Mutations in a minibinder directed at PstB1

A methionine in a β-strand of the bacterial protein PstB1 marked the target site, where it met both a helix and a strand of a 64-residue minibinder. Binding was never measured, and all structures and outcomes described here are computed predictions.

Target sequence: MLTNSNPHSTGTVLKVDKADIYYGNYRAVRDVSIDIPKNRVTAFIGPSGCGKSTILRCFNRLNDLIHGFRIDGKVFYHNQDIYSQEVDPVEVRKCIGMVFQRPNPFPKSIYDNVVYGARLNGYKGDLDELVETSLRRAALWEEVKDKLKESGFSLSGGQQQRLCIARTIAAQPEVLLMDEPCSALDSIQFQL

Starting binder: EDDFEENGFKVVVFEVVVDDDGVRLRPVDDDDEDVDFDVADAAFIALLGDNRTALTLSIRYRLR

Here is the predicted structure of the unmutated complex.
């Protein structure tokens, strides 16, 4: 039981409570309880096949797309069970963004990739500024500033991943999920 | 509870530290000091400079 009278000193933004996770008859995750603190980086560490991706994807309900997916237990975003029948996973994904292991740019220009989520979320600010800022944060601006109307597919794999990163941060999510986001990146590309 | 023992993974929490050398990550728990953080994940630190909550998976690193 927390007794702290200072509600801003620590906080839990995501919580998994006694989760068992299945794909059909296969139990991929057993009795997991995890508190994810806000404003921190939380890393799940372990070998391939140990259930890390299964847990990560429950936070944005991407596992809903997998036939046979079932979860016993609760998953909370703040104080709301995101698997309750009243929760629309599209609304969850507006607040919880994701960067996948492999680049997945949309079949759109570099510019349109970056603003996609922000437009969907009703962003009212200067889109040109948002694109520049987001691409600078993903360390891609200087490489693409003169070709923003070109297809995202024209970029290298490493550039495509940085484009996907820029797209995700431009939508300004509260939580960012990253599934081995740097596997397609060269560390030299982030020599800042 | 140690989720690594039951499910084969470990949970490590880092705080974002901003200093004269830039943005870096430091384990909140001193017992996790020997967790190496991949250089590619240092680029991830730059993204967190806006005090955002993040979860990451399968970082290439070594436990000591």
């Amino acid at each position: 039981m927390l007794t702290n009278s200072n509600p801003h000193s620590t906080g839990t933004v995501l919580k998994v409570d006694k989760a068992d996770i299945y794909y059909g008859n296969y139990r991929a995750v057993r009795d997991v309880s995890i508190d994810i603190p806000k404003n921190r980086v939380t890393a799940f560490i372990g070998p391939s096949g140990c259930g890390k991706s299964t847990i990560l994807r429950c936070f944005n309900r991407l596992n809903d797309l997998i036939h046979g997916f079932r979860i016993d237990g609760k998953v909370f975003y703040h104080n709301q069970d995101i698997y309750s029948q009243e929760v629309d996973p599209v609304e969850v994904r507006k607040c919880i963004g994701m960067v996948f292991q492999r680049p997945n740019p949309f079949p759109k220009s570099i510019y349109d990739n970056v603003v996609y989520g922000a437009r969907l979320n009703g962003y009212k600010g200067d889109l040109d500024e948002l694109v520049e800022t987001s691409l600078r944060r993903a360390a891609l601006w200087e490489e693409v500033k003169d070709k923003l109307k070109e297809s995202g597919f024209s970029l290298s794999g490493g550039q495509q991943q940085r484009l996907c990163i820029a797209r995700t941060i431009a939508a300004q999510p509260e939580v960012l999920l990253m599934d081995e986001p740097c596997s397609a990146l060269d560390s030299i590309q982030f020599q800042l | 509870e140690d989720d690594f023992e039951e499910n084969g993974f470990k949970v490590v929490v880092f705080e974002v530290v901003v200093d004269d050398d830039g943005v870096r990550l430091r384990p909140v728990d001193d017992d996790d000091e020997d967790v190496d953080f991949d250089v590619a994940d240092a680029a991830f630190i730059a993204l967190l400079g806006d005090n955002r909550t993040a979860l990451t998976l399968s970082i290439r690193y070594r436990l000591r």

Initially, the binder's third strand paired with two target strands, around Thr42 and Met178, while its first strand ran along target Val41 to Ile45. Each mutant was made from and compared with the working design, the best binder up to that point.

(1) Our model estimated that Ala43Ile + Thr56Tyr + Ser58Leu did not appreciably change binding, and the mutations were dropped. The pose shifted, bringing Ile43 of the binder's helix against target Phe44, Lys52 and Leu56. Binder positions 56 and 58 lost their backbone pairing, so gains and losses may have cancelled.

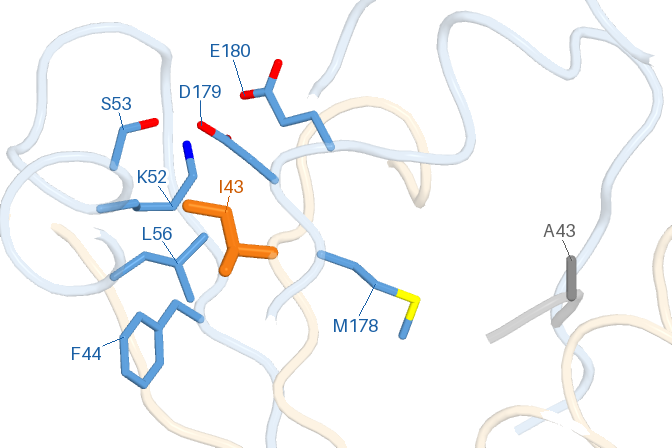
Ala43Ile near target Phe44, Lys52 and Leu56, with the old binder laid onto the new pose (old side chain gray, new orange, target blue). Throughout, dashed lines are the polar contacts of just the one model drawn; the text counts only contacts that most of the models share.

(2) Scoring Asp3Glu + Arg52Tyr suggested unchanged binding, and neither loop mutation was kept. Tyr52 removed a positive charge near target Arg137 and rested on target Pro173, but gave up the arginine's hydrogen bond to that proline's backbone. Binder position 3 remained peripheral.

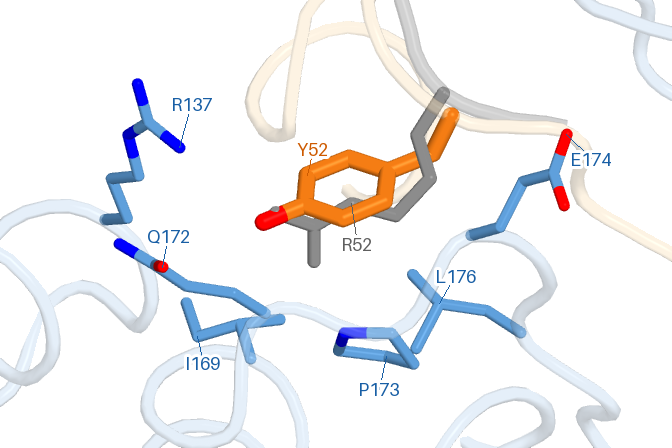
Arg52Tyr near target Arg137 and Pro173.

(3) The Thr56Ile + Ser58Asn form was predicted to grip the target about as tightly, and was set aside. In the third strand, Ile56 kept the threonine's backbone bonds and its contact with target Met178, exchanging target Ala43 for Val41 and Pro181. Binder Asn58, like the serine, bonded through its backbone to target Phe44.

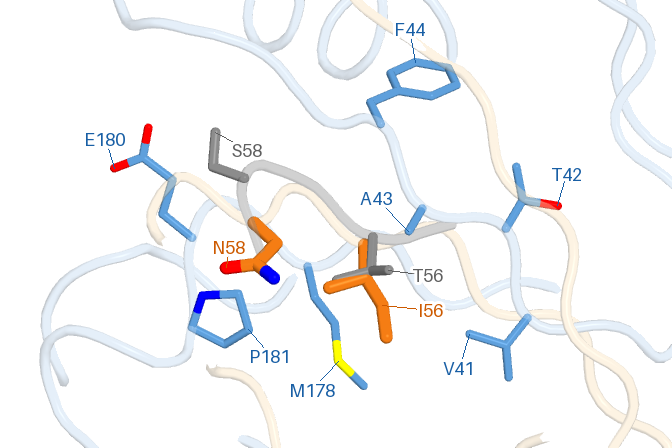
Thr56Ile + Ser58Asn near target Val41, Phe44, Met178 and Pro181.

(4) With Lys10Arg + Thr56Ile included, the binder was expected to outbind the working design, and replaced it. The third strand slipped in register, so that Ile56 paired with target Leu176 and Met178 instead of Thr42 and Phe44. Its side chain lay among target Ile36, Phe44, Leu56 and Leu177, nonpolar surroundings that plausibly suited isoleucine. Binder Arg10 kept the lysine's backbone bond to target Ile45. Neither mutation was tested alone.

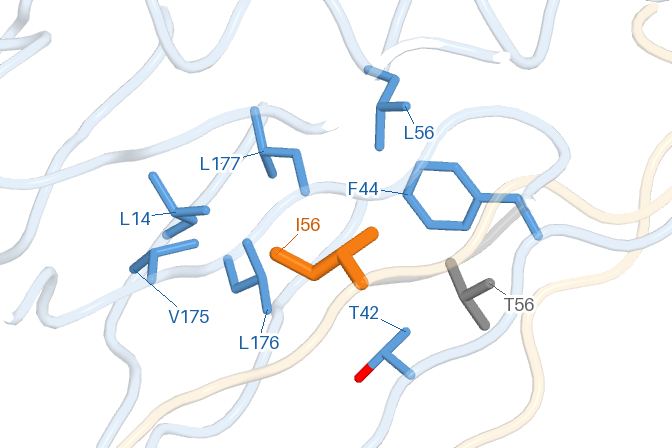
Thr56Ile near target Phe44, Leu56 and Leu177.

(5) The next mutant carried Glu5Phe + Leu25Gln + Tyr61Arg, and the predicted outcome was a decline in binding. In the second strand, polar Gln25 nearly lost the leucine's contact with target Val41. Loop residue Arg61 traded packing against target Ile45 and Leu192 for a backbone bond to Gly46, while binder position 5 stayed unengaged. Lost nonpolar contact in a shifted pose may explain the decline.

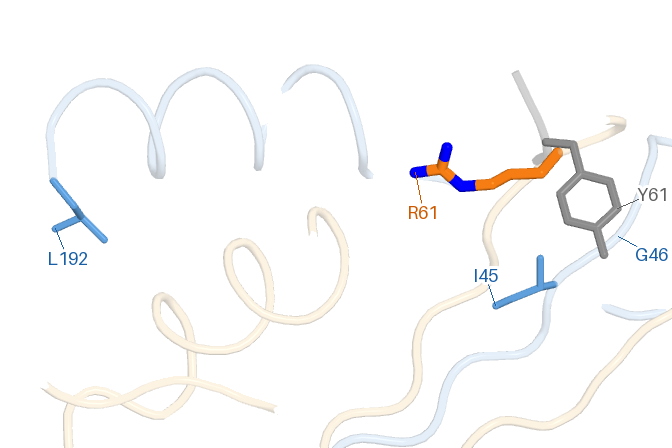
Tyr61Arg near target Ile45, Gly46 and Leu192.

(6) Our model estimated that Asp3Ser + Leu57Ala left binding about the same, so the working design stood. Ala57 lost the leucine's contact with target Met178 but stayed paired with target Thr42 and Phe44, suggesting that the backbone mattered more here. Binder position 3 had no lasting contact in either form.

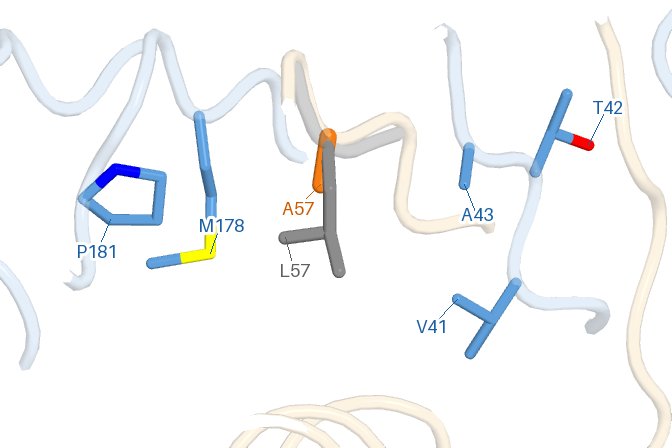
Leu57Ala near target Thr42 and Met178.

(7) Scoring Val13Ala + Asp41Gln + Arg62Lys suggested poorer binding. In the first strand, the smaller Ala13 no longer rested on target Pro37 and Arg40. In the helix, Gln41 lost a hydrogen bond to target Ser187 and contact with Ile188. Either loss could have mattered, whereas binder position 62 had only grazed the target.

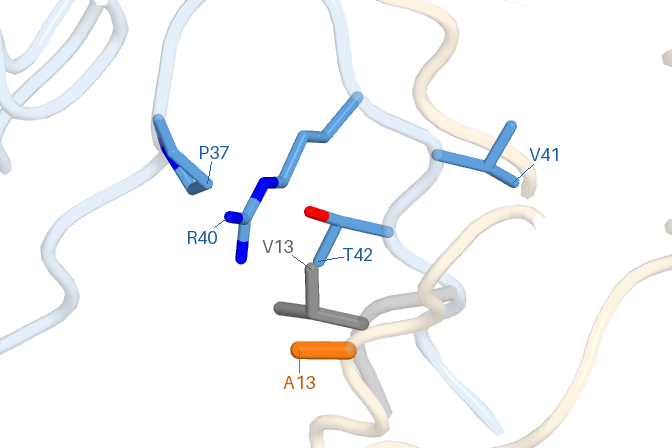
Val13Ala near target Pro37, Arg40 and Val41.

(8) The Phe9Glu + Leu57Ala form was predicted to grip less tightly. Binder Phe9 had reached from a loop to target Ile34, Phe44, Cys50 and Ile55, whereas glutamate only brushed target Pro47 and Cys50, and the pose shifted. Binder Ala57 kept its backbone bonds and had been tolerated in mutant 6, so replacing the ring with a charge was the likelier cause.

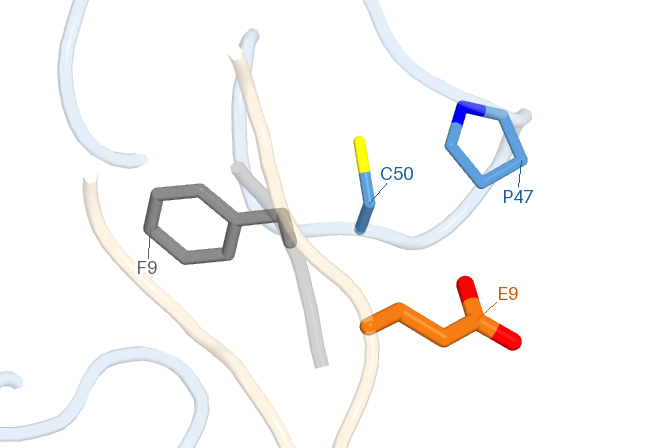
Phe9Glu near target Pro47 and Cys50, with the old binder laid onto the new pose.

(9) With Gly8Leu + Arg60Asn included, the binder was expected to track the working design closely, and was not adopted. Loop residue Asn60 replaced a salt bridge to target Glu180 with hydrogen bonds to target Lys52 and Glu180, apparently an even trade. Binder Leu8, like the glycine, only skimmed the surface.

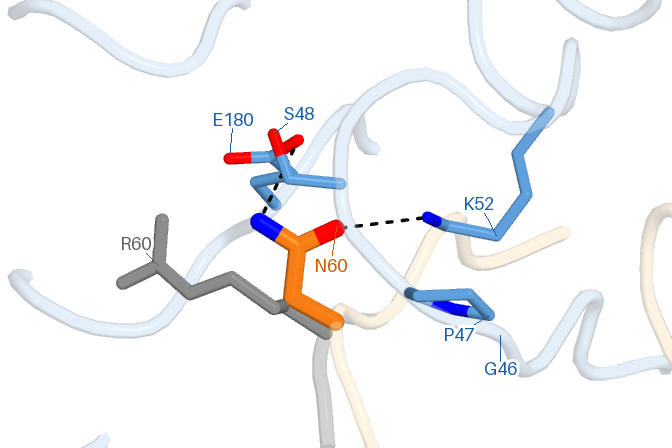
Arg60Asn near target Ser48, Lys52 and Glu180.

(10) The next mutant carried Asp50Pro + Ala54Ile, and the predicted outcome was improved binding, making it the working design. The third strand regained its original register, with position 54 pairing with target Arg40 and Thr42 rather than Glu174 and Leu176. Where alanine had touched target Lys38, isoleucine covered target Val41, Leu176 and Met178. This nonpolar packing may have outweighed the salt bridge to target Arg137 lost with Asp50, although the loop proline could also have contributed.

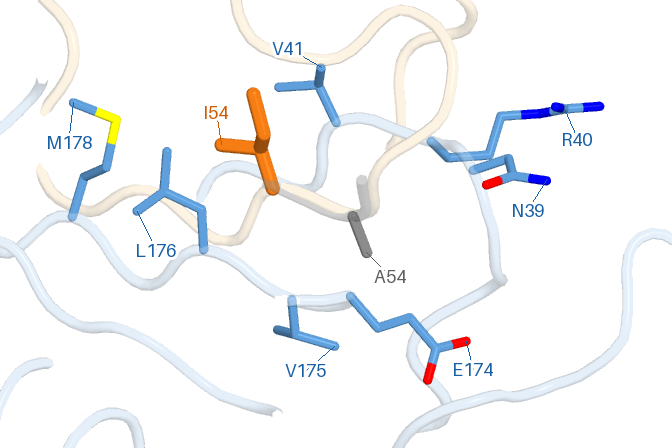
Ala54Ile near target Val41, Leu176 and Met178.

(11) Our model estimated that Ile54Ala + Ile56Asn diminished binding. Both positions kept their backbone bonds, but Ala54 no longer reached target Leu176 or Met178, and Asn56 set a polar amide against target Met178 and Pro181. This face of the strand appeared to benefit from nonpolar bulk.

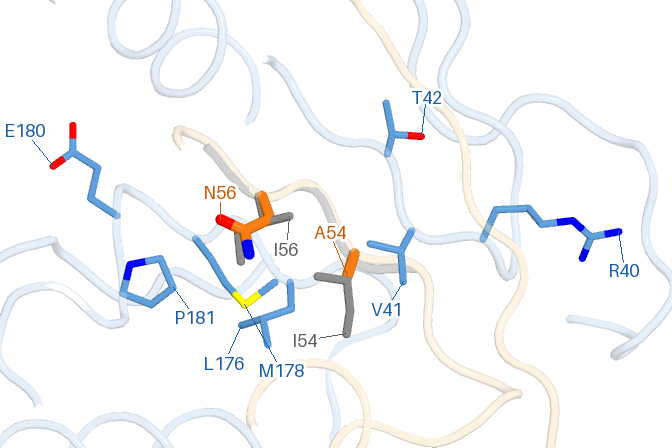
Ile54Ala + Ile56Asn near target Val41, Leu176, Met178 and Pro181.

(12) Scoring Arg10Lys + Thr53Ile suggested poorer binding. Lys10 kept the backbone bond to target Ile45 but lost the arginine's packing there. In the third strand, Ile53 still touched target Val175 but lacked the threonine's hydrogen bonds to the backbone of target Asn39, Glu174 and Leu176. The hydroxyl may have helped anchor this end of the strand.

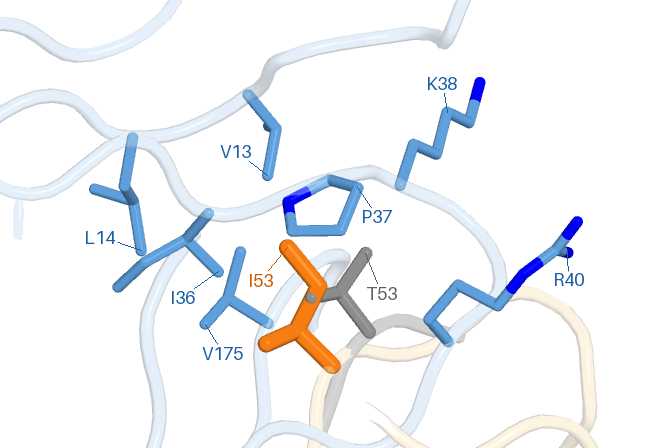
Thr53Ile near target Val13 and Val175.

(13) The Asp41Gln + Ile54Ala form was predicted to grip far less tightly. Gln41 lost the aspartate's contact with target Leu185, and Ala54 left the nonpolar patch, slipping back to pair with target Glu174 and Leu176. The same alanine had held its register in mutant 11, so the larger decline may reflect the combination.

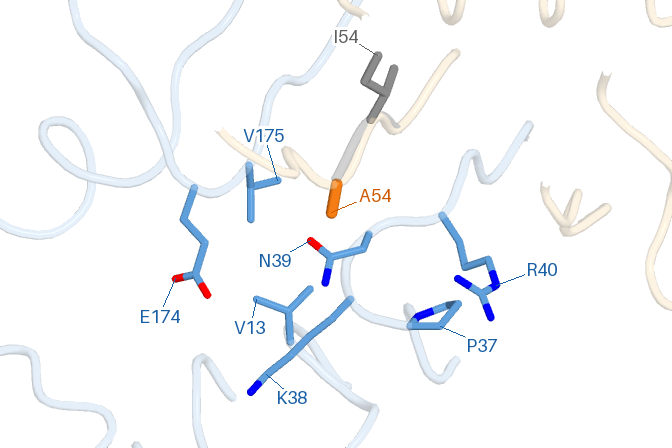
Ile54Ala near target Lys38 and Glu174.

(14) With Asp3Ser + Ala40Arg included, the binder was expected to bind much like the working design, which was retained. Position 3 stayed at the fringe near target Asp31. In the binder's helix, Arg40 merely grazed target Ile188 and Phe190, as alanine had grazed target Gln189.

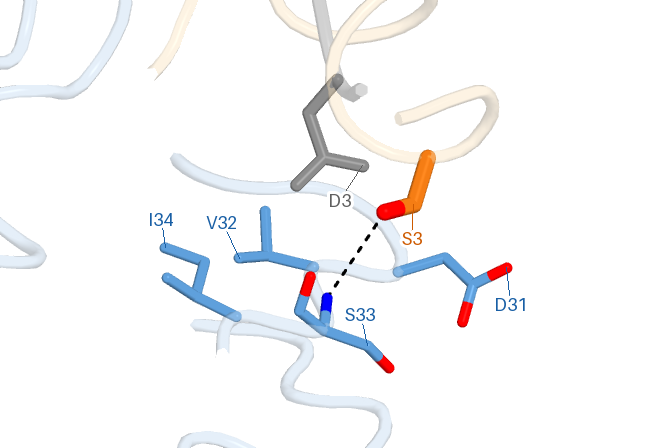
Asp3Ser near target Asp31, Val32 and Ser33.

(15) The next mutant carried Ala40Arg + Leu57Ala + Ser58Asn, and the predicted outcome was an improvement in binding, so all were carried forward. Binder Arg40 now hydrogen-bonded to target Gln189. Ala57 packed less extensively than leucine but added a backbone bond to target Glu180. Asn58 exchanged a backbone bond to target Phe44 for hydrogen bonds to target Lys52, Ser53 and Asp179. Each mutation had appeared earlier without benefit, so they may have cooperated, with alanine perhaps freeing this polar cluster for asparagine.

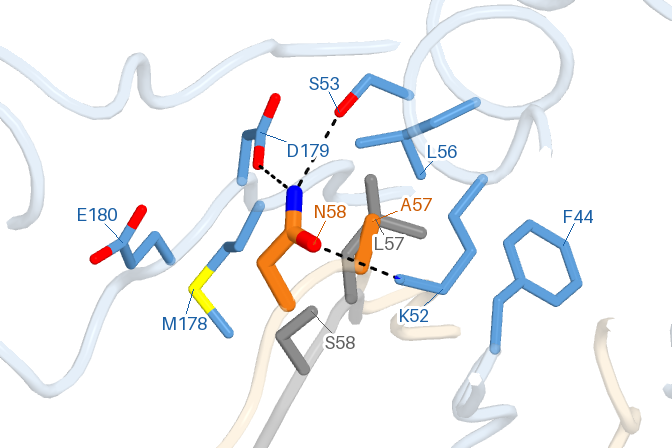
Leu57Ala + Ser58Asn near target Lys52, Ser53, Asp179 and Glu180.

(16) Our model estimated that Ile56Tyr + Tyr61Phe greatly diminished binding. The binder took a different pose, in which Tyr56 abandoned its strand pairing for a backbone bond to target Leu192, and Phe61 lost contact with target Ile45. Tyr56 had also lost that pairing in mutant 1, though without a net penalty, suggesting that the ring fitted poorly in the paired strand.

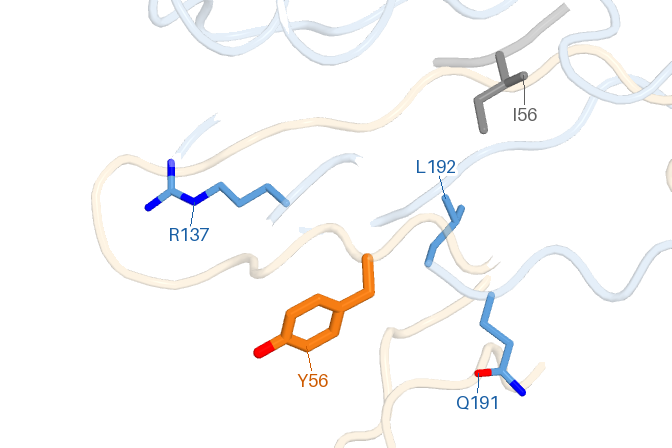
Ile56Tyr near target Arg137, Gln191 and Leu192, with the old binder laid onto the new pose.

(17) Scoring Asn51Thr + Tyr61Val suggested poorer binding. Both loop positions kept their contacts, 51 faintly with target Asn39 and 61 with target Ile45, so these did not explain the decline. Elsewhere, binder Arg10 stopped packing against target Ile45.

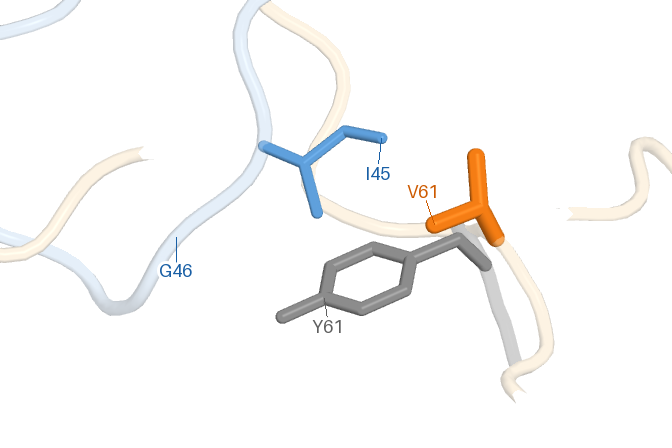
Tyr61Val near target Ile45 and Gly46.

The best design overall was mutant 15, which was predicted to bind far better than the start and carried Lys10Arg + Ala40Arg + Asp50Pro + Ala54Ile + Thr56Ile + Leu57Ala + Ser58Asn.

Final binder: EDDFEENGFRVVVFEVVVDDDGVRLRPVDDDDEDVDFDVRDAAFIALLGPNRTILIANIRYRLR

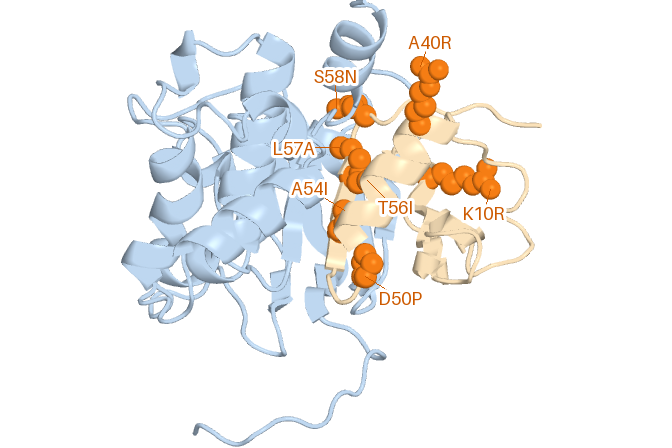
The final complex, with the target pale blue, the binder pale orange and side chains that differ from the start as orange spheres.

The predictions favored a binder whose residues 53 to 57 paired with both target strands. On one face, isoleucines at 54 and 56 covered target Val41 and Met178, while on the other, binder Leu55, never varied, sat among target Ile36, Phe59 and Leu177. Hydrogen-bonding side chains suited the strand's ends, namely Thr53 and, in combination with a small Ala57 and the helix's Arg40, Asn58. Binder Phe9, Arg10, Val13, Leu25 and Tyr61 supplied flanking contacts. Although mutations were only tested in groups, the predictions argued against tyrosine or asparagine at binder position 56, alanine at 54 or 13, isoleucine at 53, glutamine at 41 and glutamate at 9.